Swaps in a nanobody against a DUF6953 family protein

The target is a DUF6953 family protein from Mycobacteriales.

Target sequence: MSTTKEDIACWMIKQFDDQRTISQYAMVTRIKKTFGPEWVYKNENGNPAIHKGVLAEFRKLHNGSIVWDKSYRQWKDTRNKEN

Starting nanobody: EVQLVESGGGVVQPGGSLRLSCVASRIILSSNPMAWYRQTPGNQRDWLATIMSSGRVAYADSVKGRFTVSRDNAKNTVYLQMNSLRPEDTALYYCRDIRTGYWGQGTLVTVSS

Structures and binding effects alike are computed from modelled complexes rather than measured.

What does T50H do to binding? In the starting design, the first lead, binder T50 in CDR2 rests against target C10.

Prediction: It greatly impairs binding. The variant cannot be placed reliably on the target, perhaps because a histidine ring is too bulky for the space beside C10.

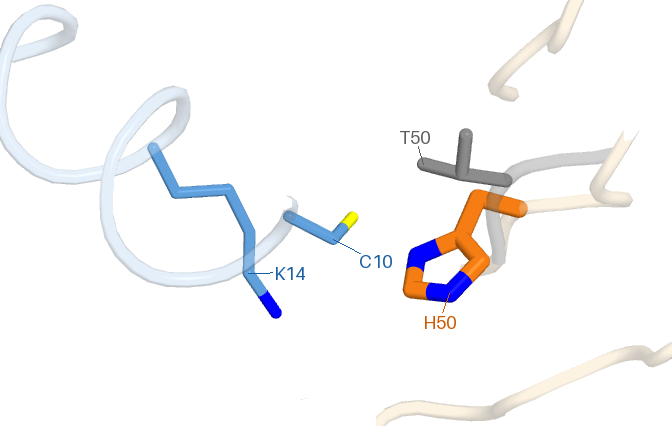
T50H beside target C10 and K14, with the old side chain gray, the new one orange and target residues blue. In every panel, a dashed line is a polar contact in that particular model; the description keeps to bonds found in a majority of the models.

Is the R99K variant a poorer binder than the current lead? Binder R99 in CDR3 hydrogen-bonds to the backbone of target K60 and L61, touches H62 and N63, and bonds to S65 through its own backbone.

Prediction: Yes, a poorer binder. No trustworthy arrangement of the complex emerges. Lysine keeps the charge, so arginine's reach or flat guanidinium group may be what matters.

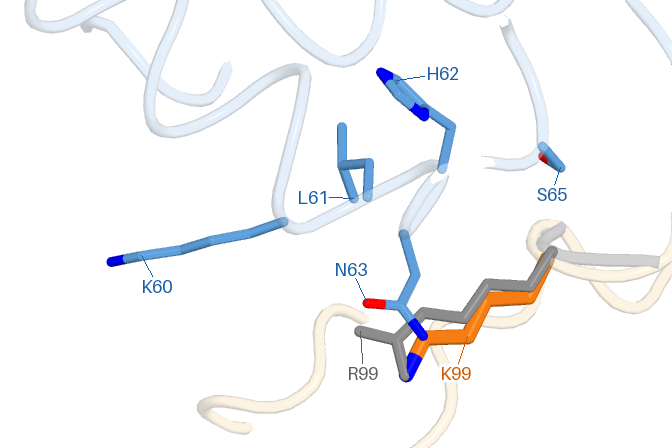
R99K with target K60, L61, H62, N63 and S65.

Can P33A+S54H+A58I out-bind the current lead? Binder P33 in CDR1 touches target L61, while in CDR2, S54 hydrogen-bonds to target E6 and A58 meets target C10.

Prediction: Yes, it can, and all three swaps carry forward. Binder A33 only grazes L61, which binder M52 now reaches. H54 both bonds to and lies against E6, and I58 stays on C10. Binder R99 loses its contacts with target K60, L61 and H62. Fuller packing by CDR2 may help, but this variant cannot single out one swap.

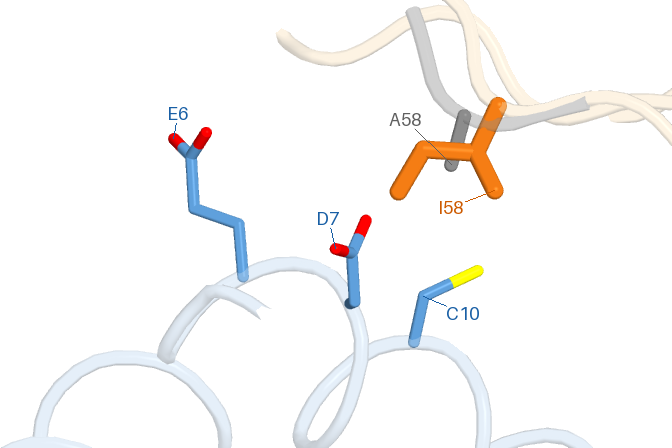
A58I with target E6, D7 and C10.

How does R96S affect binding? Binder R96 in CDR3 forms a salt bridge with target D17, but also lies near the target's positive R79 and K81.

Prediction: It impairs binding severely. Serine makes no lasting target contact, although binder W103 now touches K81. The salt bridge apparently outweighs any repulsion from the nearby positive charges.

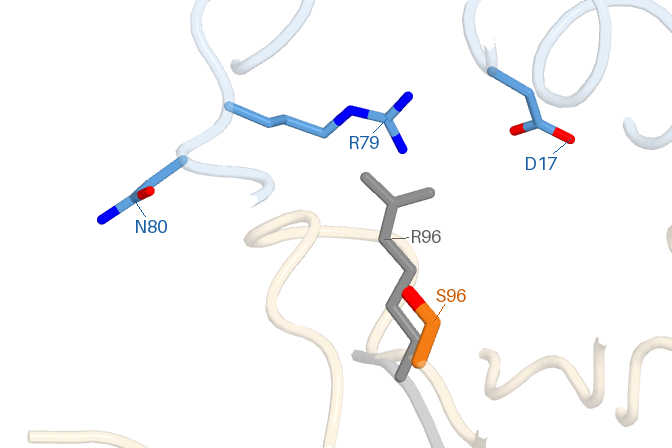
R96S with target D17, R79 and N80.

Does R56F make a poorer binder than the current lead? Binder R56 in CDR2 hydrogen-bonds to target T4 and forms salt bridges with E6 and D7.

Prediction: Yes, a far poorer one. Phenylalanine merely leans on E6, and binder H54 loses its hydrogen bond to that residue. A nonpolar ring is probably a poor partner for this acidic patch.

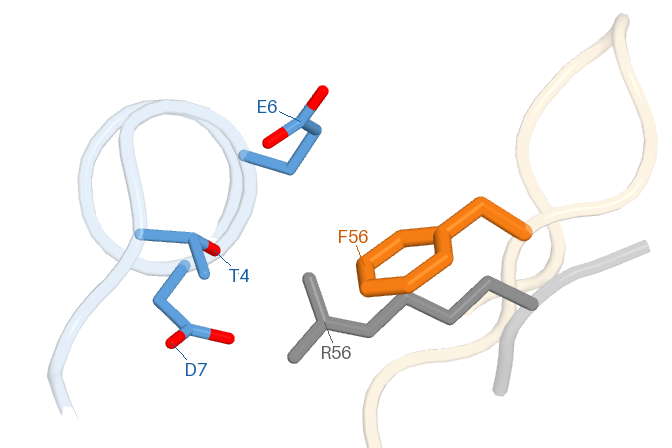
R56F with target T4, E6 and D7.

Can R56Y, which replaces the same arginine bonded to target T4, E6 and D7, out-bind the current lead?

Prediction: No, it falls short. Tyrosine touches and hydrogen-bonds to D7, which binder I58 also reaches, but the bond from binder H54 to E6 is lost. The hydroxyl seems to recover only part of what the charge supplies.

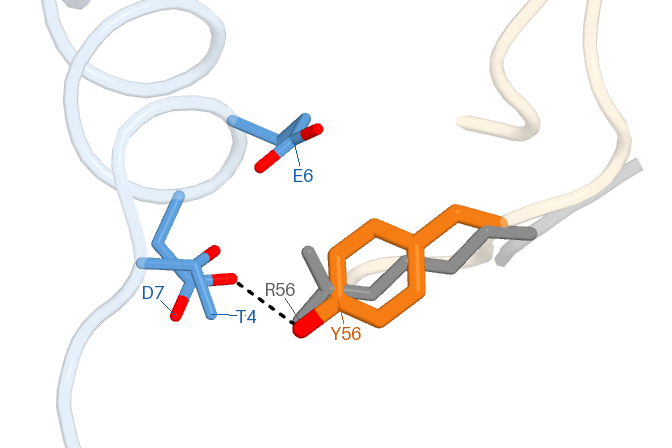
R56Y with target T4, E6 and D7.

What does H54S do to binding? Binder H54 lies against target E6 and hydrogen-bonds to it.

Prediction: It leaves binding about the same, and the current lead keeps H54. The restored serine hardly reaches E6, so this contact appears dispensable. That points toward P33A or A58I as the source of the earlier gain.

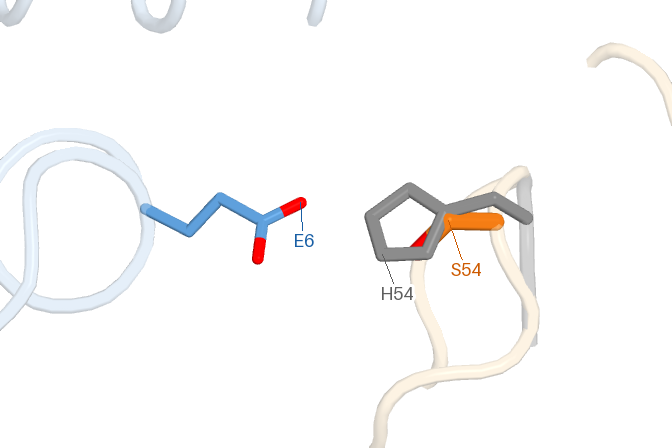
H54S with target E6.

Is the R56N variant a poorer binder than the current lead? It puts a short amide where binder R56 engages target T4, E6 and D7.

Prediction: Yes, a poorer binder. Asparagine hydrogen-bonds to E6, and binder W103 gains contact with target K81. A neutral hydrogen bond seemingly cannot stand in for the salt bridges.

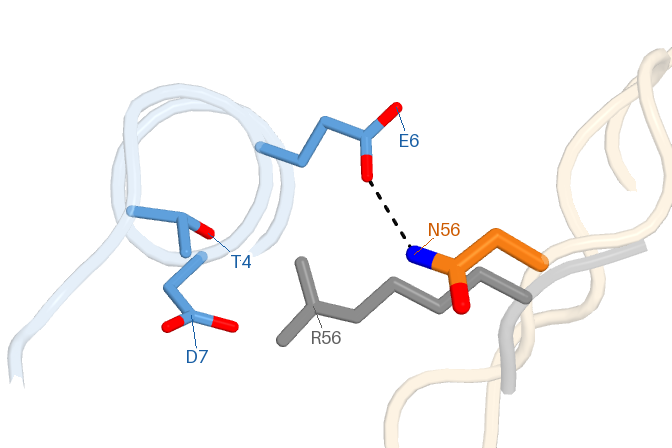
R56N with target T4, E6 and D7.

Can M52L out-bind the current lead? Binder M52 in CDR2 sits against target E6 and L61.

Prediction: Yes, it can, and it becomes the current lead. Leucine keeps the E6 contact and gives up L61, so the contacts do not explain the gain. A less flexible side chain may cost less to hold in place.

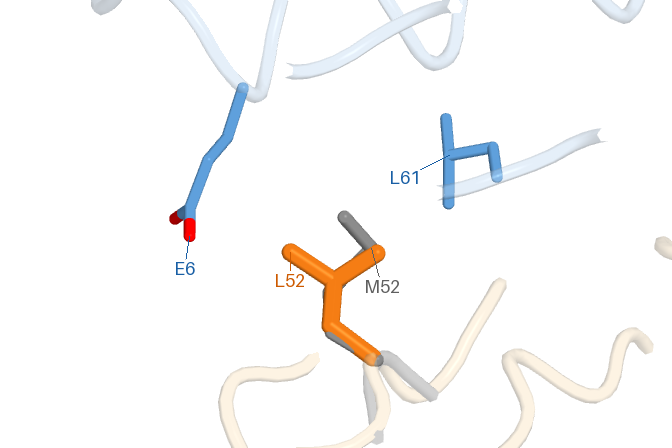
M52L with target E6 and L61.

How does G101H change binding? Binder G101 in CDR3 only brushes target R79 and N80.

Prediction: It weakens binding sharply. The nanobody's position on the target becomes uncertain. The loop may need glycine's backbone freedom, or may lack room for a side chain.

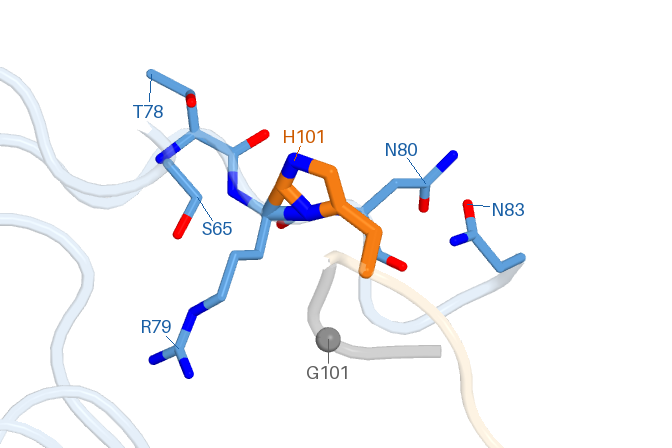
G101H with target S65, T78, R79, N80 and N83.

Is R56N+I58Y+I98P a poorer binder than the current lead? Binder R56 engages target T4, E6 and D7, and binder I58 touches target C10. In CDR3, I98 nestles against target I13 and L61, with a backbone hydrogen bond to R79.

Prediction: Yes, much poorer. The modelled complex is too uncertain to read contacts from. R56N is already unfavorable alone, tyrosine may crowd C10, and proline lacks a backbone NH and could distort the loop, but their shares cannot be separated.

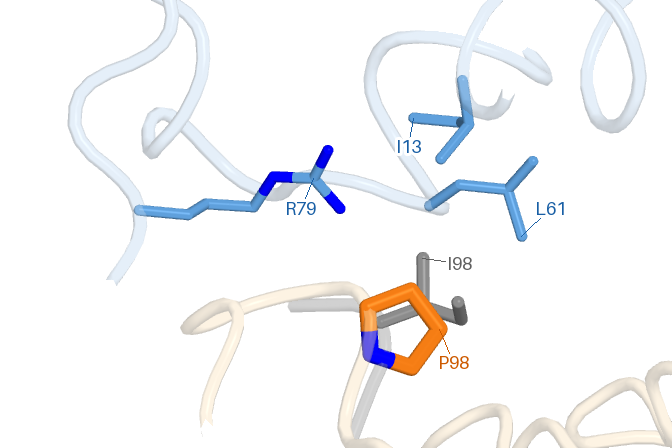
I98P, with the variant laid onto the earlier design's pose, beside target I13, L61 and R79.

Can T100F out-bind the current lead? Binder T100 in CDR3 shares a backbone-to-backbone hydrogen bond with target N80.

Prediction: Yes, and the swap is kept. Phenylalanine makes the same backbone bond, and no new contact accounts for the improvement. The ring might help the loop settle into a suitable shape.

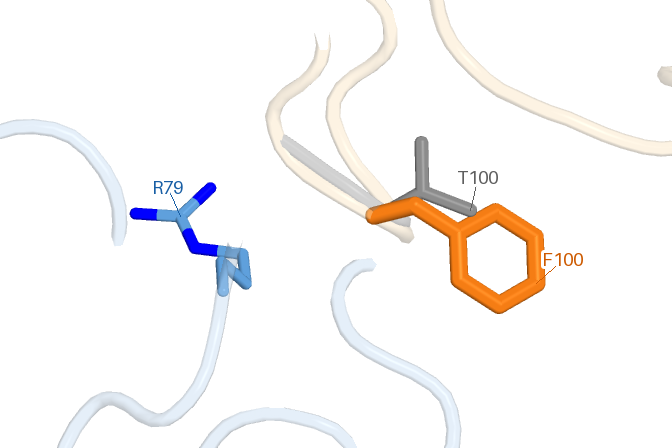
T100F with target R79.

What does I58A do to binding? It restores the original alanine where binder I58 meets target C10.

Prediction: It greatly impairs binding. Alanine still touches C10, but isoleucine probably fills the space more completely. This lone reversal supports A58I as a contributor to the earlier joint gain.

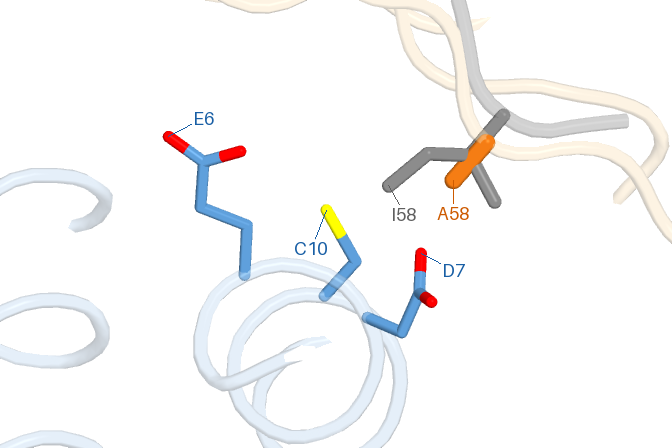
I58A with target E6, D7 and C10.

Is the I98E variant a poorer binder than the current lead? Binder I98 contacts target I13 and L61, and its backbone bonds to R79.

Prediction: Yes, far poorer. Glutamate keeps the backbone bond and adds a salt bridge with R79, but loses I13 and L61. Binder R45 gains a hydrogen bond to target N83, as does binder R96 to the backbone of target N80. These polar gains apparently cannot repay the lost hydrophobic packing.

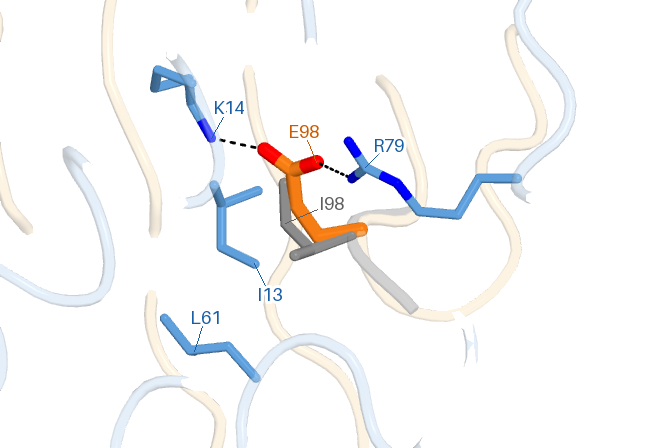
I98E with target I13, K14, L61 and R79.

Can R56Q out-bind the current lead? A longer amide than asparagine now replaces the binder arginine linked to target T4, E6 and D7.

Prediction: No, it falls short. Glutamine and binder I58 both touch E6, while binder H54 loses its hydrogen bond there. As with every neutral replacement tried here, the missing charge is the likely cause.

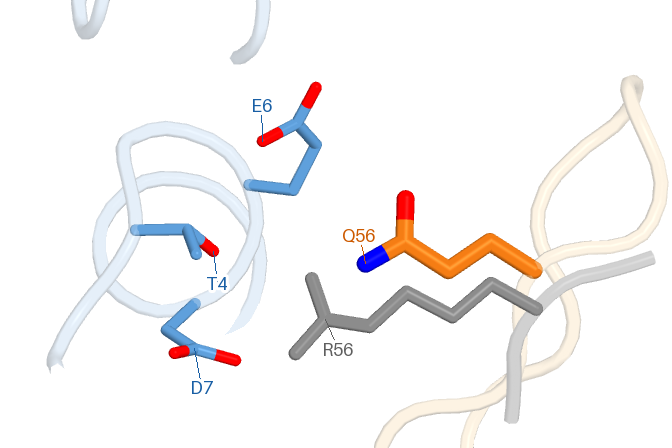
R56Q with target T4, E6 and D7.

What does I58K+G101V+Y102L do to binding? Binder I58 rests on target C10, while in CDR3, G101 skims target R79 and N80, and Y102 lies against that same N80.

Prediction: It impairs binding heavily. No dependable binding geometry is found. A charge beside C10, a stiffer loop or the loss of the aromatic ring could each contribute.

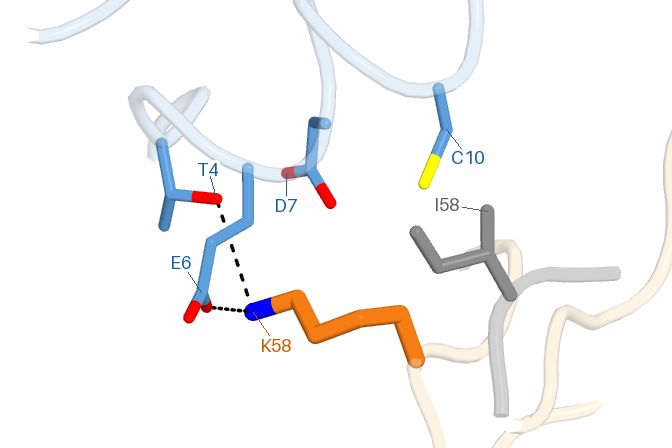
I58K with target T4, E6, D7 and C10.

Is R56N+I58Y+F100T a poorer binder than the current lead? Binder R56 holds target T4, E6 and D7, binder I58 meets target C10, and binder F100 pairs its backbone with that of target N80.

Prediction: Yes, far poorer. Its placement on the target is unreliable. R56N removes a favored charge and F100T undoes a gain, so the effect of I58Y itself remains unknown.

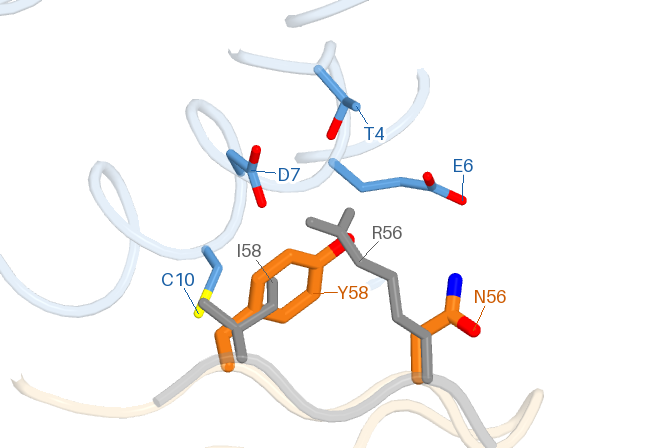
I58Y and R56N with target T4, E6, D7 and C10.

The best design overall carries P33A+M52L+S54H+A58I+T100F. Its interface is modelled with confidence, and it is predicted to bind far better than the starting nanobody.

Final sequence: EVQLVESGGGVVQPGGSLRLSCVASRIILSSNAMAWYRQTPGNQRDWLATILSHGRVIYADSVKGRFTVSRDNAKNTVYLQMNSLRPEDTALYYCRDIRFGYWGQGTLVTVSS

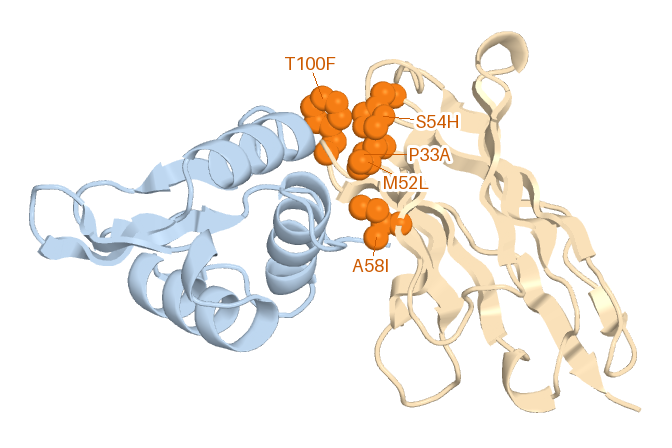
The whole final complex, with the target pale blue, the binder pale orange and the side chains that differ from the start as orange spheres.

The predictions favor a binder that meets this target's acidic residues with arginine: binder R56 against target E6 and D7, and binder R96 against target D17. They also favor branched hydrophobic side chains, with binder I58 on target C10 and binder I98 on target I13 and L61. The framework contacts of binder Y37 with target D17 and binder W47 with target K14 persist, though no swap tests them.

Elsewhere on the binder, leucine is preferred to methionine at 52, phenylalanine to threonine at 100 and arginine to lysine at 99, while 54 accepts histidine or serine. The predictions argue against neutral residues at 56, serine at 96, alanine at 58, glutamate at 98, and a bulky histidine in place of the small T50 or G101. A new polar contact seems a poor trade when it costs an existing salt bridge or hydrophobic fit.